Minibinder design against a SET domain-containing protein from Palleronia

The site on this Palleronia SET domain-containing protein posed a problem of mixed chemistry. Nonpolar side chains on its helices and strands lay beside loops bearing acidic groups and exposed backbone. A binder had to cover the nonpolar surface while supplying partners for the polar groups it shielded from water.

Target sequence, possibly one domain of the protein: MLLVKHFVSTSSIHNLGLFIGEAVIKDCPIWRFEPEYDVEIPETILDEFDDTLRHLVLDCAEYFSDRRIYRLGNDADIFMNHSETPNLIDLGDVMIAARDIAVGEELTCDYRKVHVANYRPPGERVLEIPPP

Starting binder, 87 residues: SEEERENEEKIRMIRLLANLILRLGSMGKIGEEQAFELLDRLEKVADSVSPKLSERVDRLLEHTEKILVHIFPRVAKRLKDFYKSRQ

This is the structural model for those sequences.
């Protein structure tokens, strides 16, 4: 869950982006895992889902290999874009400001330094999006 | 208790379906029709949760609707009508 004032708008990076609505200083908590809204699914429980639901989860969840879980969020952080020079640091259950961030800046993270998105066990198929 | 466990499993399923609509929708991996199908499933589960937990479910659905308006406005409208009708 986002802990700061924010808004979603058109991004110069990609499609929609997440923007901060207040100034924050370095190390300020920006996002925290919230079990009432965010979902964790052990991989053993995922194997018990019907095939349709399981494939939908595999198409969009982040995988945490140290805990063998899939995680899905329920906040505007789903619009957060990647940057090579991000202003957020992912510590797992919390994201903090990597530096002072001014009002109206786009919030970004390094997707290579977060957990594995869209992890697929061997032999699993990708959900295909129908063309317009 | 067994009832408490069953209700927590249902709330977890509601959370999961909501998060799938948001995440798959934001990635462009599902369309509006699939989002309505997932919402149908979510609404059935929500109706099966004990009434004593209705406020907890409705807070989740209201939060989901506020994000969903950026992705599927018509699906968000139906979700809003659903949780408003339960008050």

All structures and all shifts in binding described here came from computation, and none was checked by experiment.

The starting binder laid helix 1 across the site, with support from helices 2 and 3. It served as the first template, meaning the best design so far, from which each new design was made and against which it was judged.

Design 1. L16H, M27F and T64I together were strongly disfavored by the calculation. In the template, binder L16 had rested among target I41, F49, L53 and V57, binder M27 against target C60, and binder T64 had hydrogen-bonded to target N74. The variant could not be placed reliably, so its contacts were unknown. A polar ring in a nonpolar patch and a lost hydroxyl were both plausible liabilities.

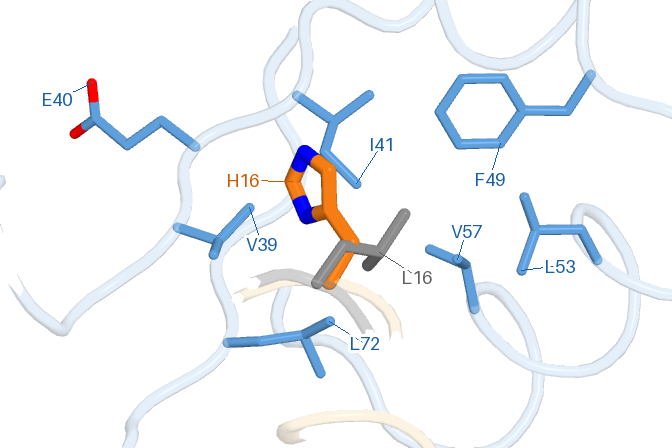
L16H, overlaid on the earlier design's pose near target I41, F49, L53 and V57, with the old side chain gray, the new one orange and target residues blue. Here and below, any dashes link polar atoms that lie close in one sampled model; the text follows the consensus of the predictions, so the two can differ.

Design 2. H63N, in helix 3, was predicted to impair binding severely. The histidine had lain against target M1, Y37 and N74 and hydrogen-bonded to the N74 backbone, whereas asparagine only grazed Y37. Binder N19 also lost its hydrogen bond to the target Y37 backbone, and binder R56 its salt bridge to target E36. The smaller amide apparently could not fill the ring's place.

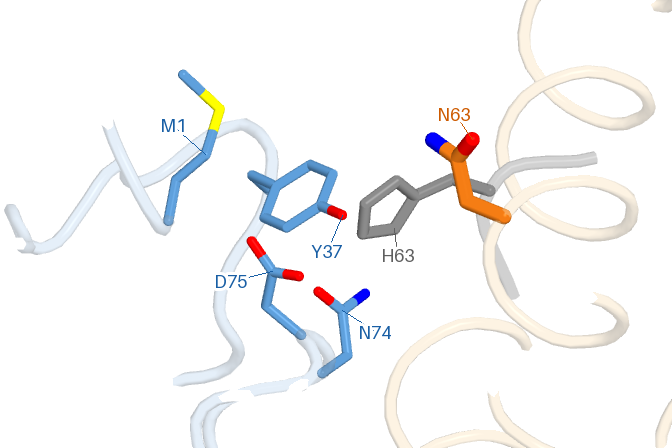
H63N with target M1, Y37, N74 and D75.

Design 3. The calculation favored L53Y, in binder helix 3. Neither leucine nor tyrosine made lasting contact with the target. Elsewhere, binder H63 gained a hydrogen bond to target D75, and binder R23 left target I78. Any effect was presumably indirect, perhaps through the arrangement of the binder's helices. This design became the template.

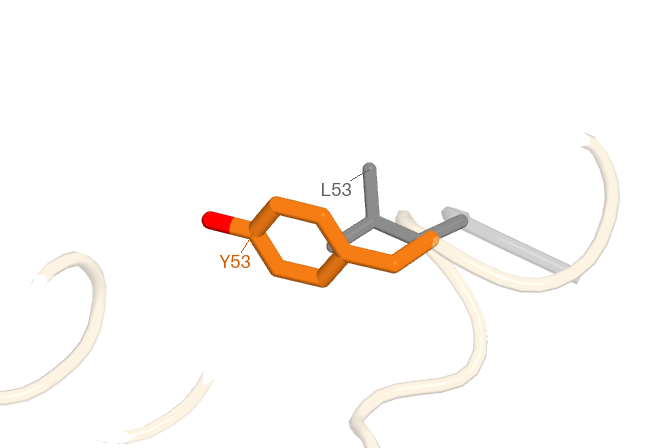
Binder L53Y, with no target residue near enough to be drawn.

Design 4. A35G, K52S and H63N were predicted to weaken binding greatly. Binder positions 35 and 52 had no persistent target contact before or after, although glycine can destabilize a helix. N63 again gave up the histidine's contacts for a glancing one with target Y37. Design 2 suggested that this change could suffice to explain the result.

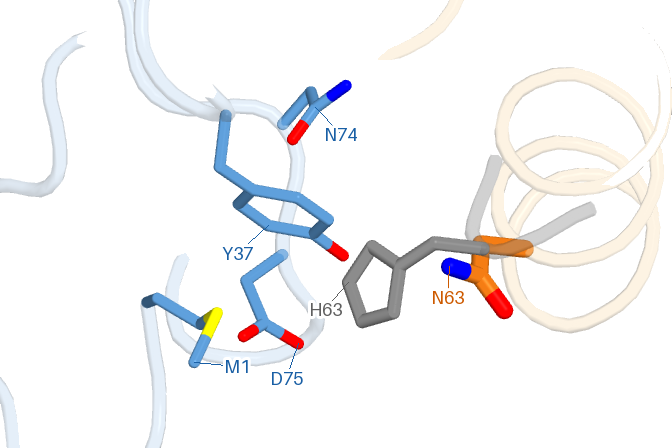
H63N beside target M1, Y37, N74 and D75.

Design 5. The combination of R23K, S26K and H63N was heavily disfavored. In helix 1, K23 retained the arginine's contacts with target C60 and L72, and K26 reached target I78 and F79 better than serine had. N63, however, lost steady contact with the target, and binder N19 again lost its bond to the target Y37 backbone. H63N was the likeliest cause and obscured any effect of the lysines.

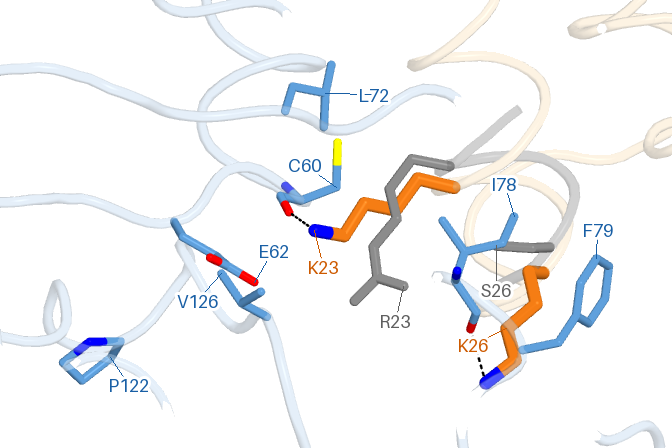
R23K and S26K near target C60, L72, I78 and F79.

Design 6. L22K, in helix 1, was predicted to impair binding. Leucine had simply leaned against target N74, while lysine hydrogen-bonded to both its side chain and its backbone and touched target I78. Yet binder N19 lost its bonds to the backbone of target Y37 and L72. The new hydrogen bonds seemed to have come at the expense of more valuable ones nearby.

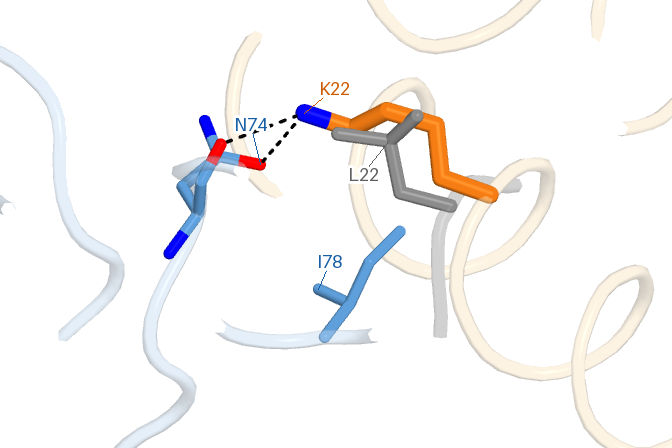
L22K with target N74 and I78.

Design 7. The calculation weighed heavily against R15H, R23Q and R41M. H15 kept the arginine's hydrogen bond to the target E36 backbone but lost target Y37, while Q23 stayed on target C60 and L72. In helix 2, M41 could not replace the salt bridge from R41 to target D50. Removing three arginines probably suited this acidic site poorly, though their contributions could not be separated.

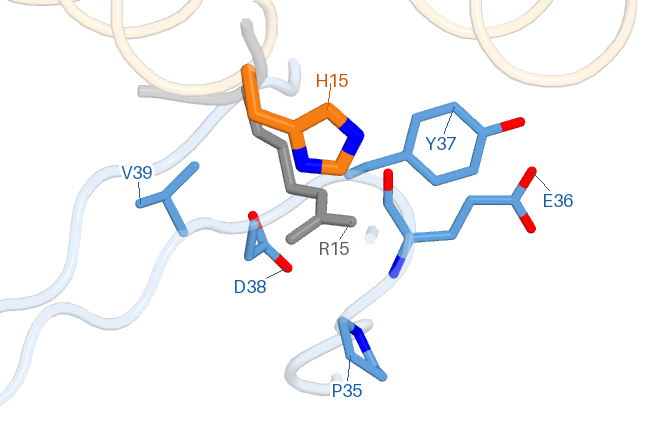
R15H along target residues P35 to V39.

Design 8. With R15L, R23E and K29N, predicted binding fell sharply. L15 touched target Y37 and V39, but its side chain could not hydrogen-bond to the target E36 backbone as arginine could. E23 acquired a bond to the target G73 backbone, while N29, in the loop after helix 1, lost the lysine's bond to the target D59 backbone. The binder had again become less positive opposite an acidic surface, a possible shared cause.

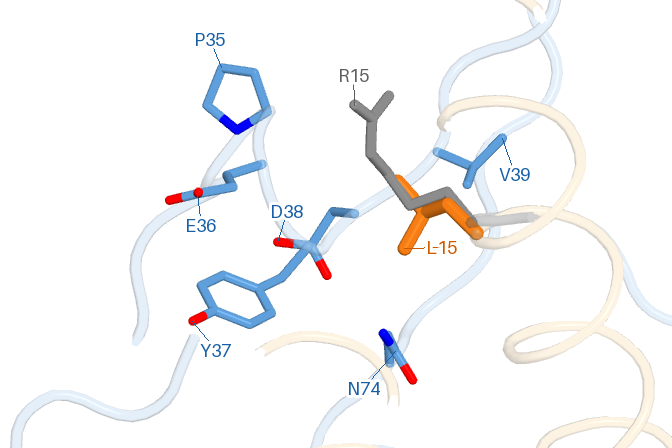
R15L near target E36, Y37, V39 and N74.

Design 9. L16A, Q34Y and I67V were strongly disfavored as a set. Alanine gave up the leucine's contacts with target I41, F49 and L53, probably leaving a gap at the interface. Y34, like the glutamine before it, only skimmed the target. In helix 3, V67 kept target D75 and F79 and exchanged A76 for I78. The truncation at binder position 16 was the leading suspect.

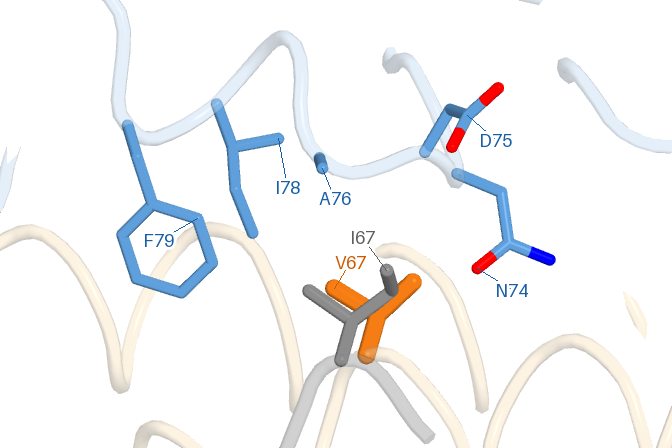
I67V among target D75, A76, I78 and F79.

Design 10. M13L, in helix 1, left predicted binding essentially unchanged. Methionine had rested on target L53, and the shorter leucine scarcely reached it. That contact appeared to contribute little, and the template was retained.

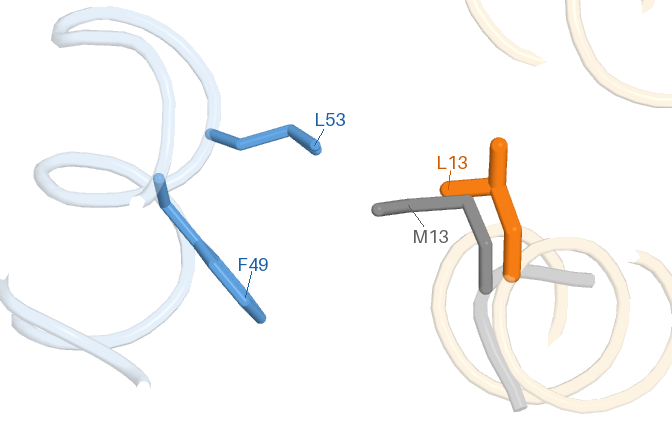
M13L beside target F49 and L53.

Design 11. A large loss of binding was predicted for R15M, L22E and I67F. M15 kept target Y37 and V39 but lost the bond to the E36 backbone. E22 shifted from target N74 to I78, while F67 preserved the isoleucine's contacts. As in design 6, a charged residue at binder position 22 coincided with the loss of binder N19's bonds to the target Y37 and L72 backbone, although here no single change could be blamed.

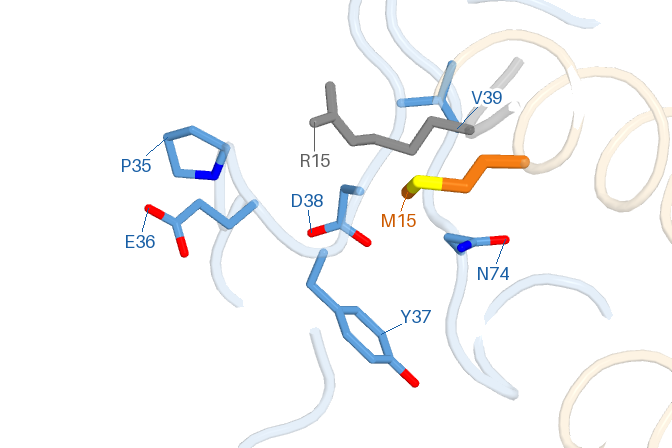
R15M near target E36, Y37, V39 and N74.

Design 12. The calculation was indifferent to K29M. Lysine had hydrogen-bonded to the backbone of target D59, and methionine merely lay against that residue. Binder R15 also lost its bond to the target E36 backbone. Neither bond therefore seemed indispensable, and the template stayed as it was.

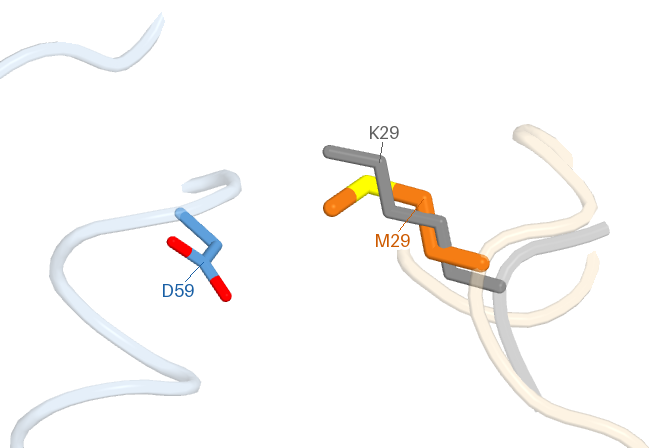
K29M with target D59.

Design 13. R15Q, L16A and R56A were predicted to impair binding substantially. Q15 still bonded to the target E36 backbone but no longer covered target Y37. A16 made only faint contact with target V39 and I41, and A56 forfeited the salt bridge to target E36. Nonpolar packing and charge pairing had been removed together, and either loss could have mattered.

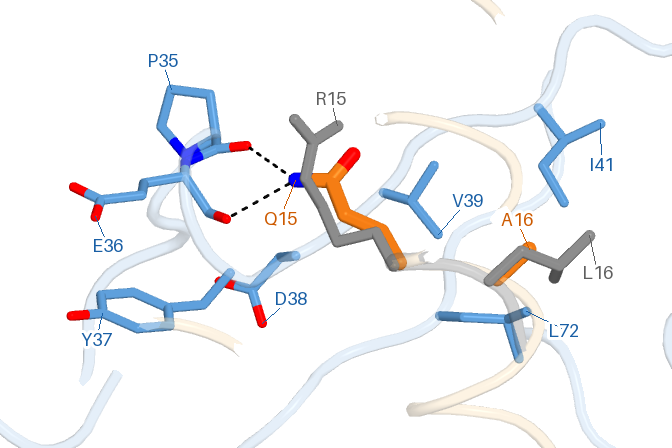
R15Q and L16A near target E36, Y37, V39, I41 and L72.

Design 14. R23K, R59K and I67V were favored by the calculation. K23 preserved the contacts with target C60 and L72, and K59 in helix 3 remained at the fringe of target Y37. V67 exchanged target A76 for I78, while binder H63 lost its bond to the target N74 backbone. These contacts did not explain the gain. They did come from R23K and I67V, among the three, in a favored design, which suggested that other changes had caused the losses in designs 5 and 9. All three changes entered the template.

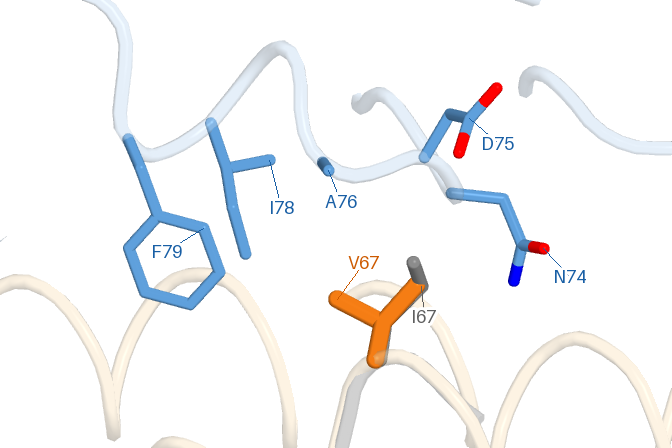
I67V with target N74, D75, A76, I78 and F79.

Design 15. L20M, M27K and R41V were disfavored by a wide margin. Binder L20, in helix 1, had fitted against target L56, V57 and L72, whereas methionine touched L53 and L56. K27 traded contact with target C60 for a bond to the D59 backbone, and V41 abandoned target D50 and L53. Poorer nonpolar packing and the missing salt bridge were both credible causes.

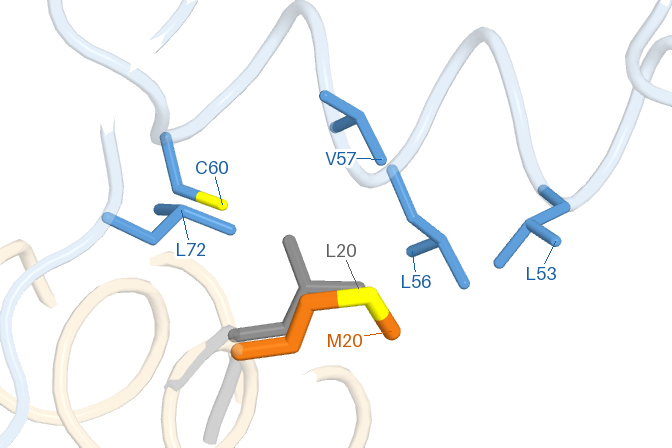
L20M among target L53, L56, V57, C60 and L72.

Design 16. H63N, made alone in the current template, was again predicted to impair binding severely. Histidine had contacted target M1, Y37 and N74 and hydrogen-bonded to D75, while asparagine only brushed Y37 and N74. Binder N19 once more lost its bond to the target Y37 backbone. The repetition suggested that the ring helped hold the neighboring polar contacts in place.

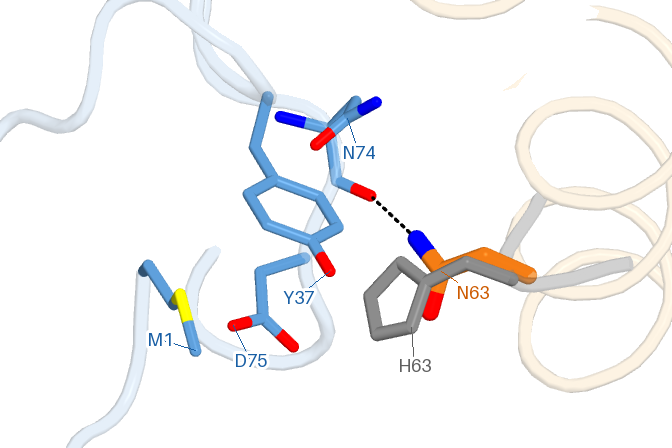
H63N near target M1, Y37, N74 and D75.

Design 17. L17F, L24A and S26Q, all in helix 1, were predicted to improve binding. F17 settled against target L53, which leucine had hardly reached, and Q26 extended the serine's contact with target I78 to include F79. A24 largely withdrew from target L56 and C60, and binder H63 lost its bond to target D75. Broader coverage of nonpolar surface may have outweighed these losses, though no change was tested alone. This design became the template.

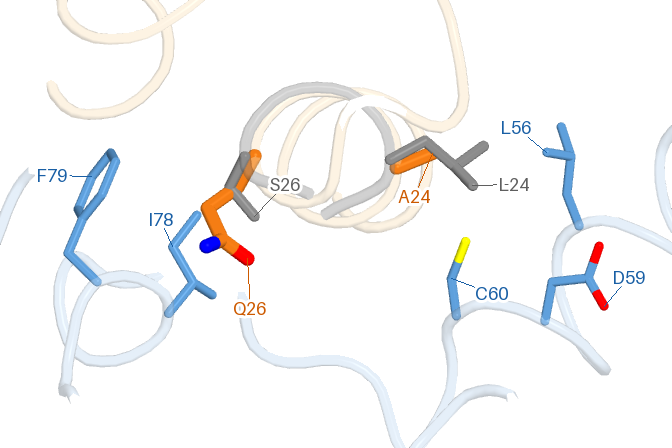
S26Q and L24A near target L56, C60, I78 and F79.

Design 18. L16I, A18L and K23N made no appreciable difference to predicted binding. I16 kept target I41 and F49 and exchanged L53 for V39, while L18 made no lasting contact. N23 kept target L72, released C60 and I78, and bonded to the G73 backbone. Isoleucine apparently supplied the nonpolar bulk that alanine had lacked at binder position 16. The changes were not carried forward.

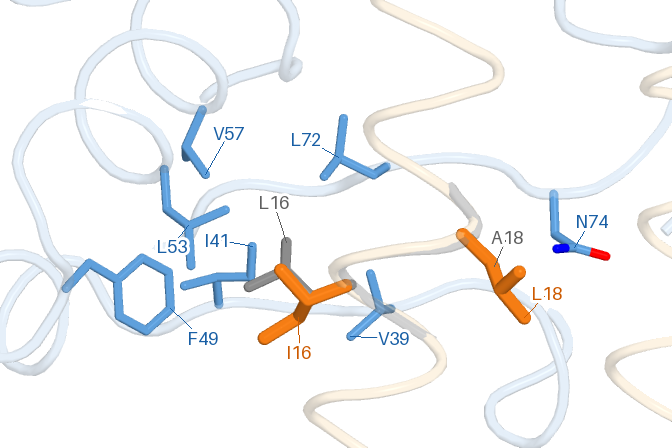
L16I and A18L near target V39, I41, F49, L53 and N74.

The best design overall was design 17, which carried L17F, R23K, L24A, S26Q, L53Y, R59K and I67V. Its interface was modelled with confidence, and the calculation favored it strongly over the starting binder.

Final sequence: SEEERENEEKIRMIRLFANLILKAGQMGKIGEEQAFELLDRLEKVADSVSPKYSERVDKLLEHTEKVLVHIFPRVAKRLKDFYKSRQ

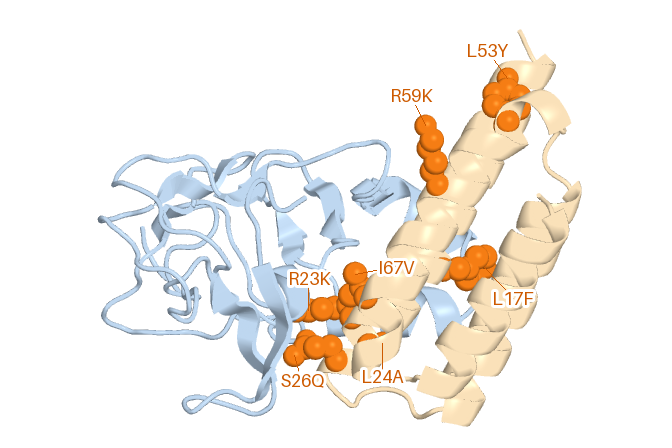
The final complex, with the target pale blue, the binder pale orange and side chains that differ from the start shown as orange spheres.

The predictions favored a binder that covered target I41, F49, L53, L56, V57 and L72 with substantial nonpolar side chains from helix 1: leucine or isoleucine at position 16, phenylalanine at 17 and leucine at 20. Binder Q26, H70 and I71 covered the neighboring surface around target F79. At the polar loops, the clearest preference was for histidine at binder position 63, against target M1, Y37, N74 and D75. Beside it, binder N19 bonded to target Y37, L72 and N74, and binder T64 to target N74. Every design reported to lose the bond between N19 and the Y37 backbone was disfavored.

Arginines at binder positions 15, 41 and 56, facing target E36 and D50, also appeared worth keeping, although they were only ever replaced alongside other changes. Binder positions 13, 23 and 29 were more tolerant, and tyrosine was favored at 53 despite lying outside the interface. The predictions argued most directly against asparagine at 63 and lysine at 22, and less directly against alanine or histidine at 16, methionine at 20 and stripping positive charge from the binding face.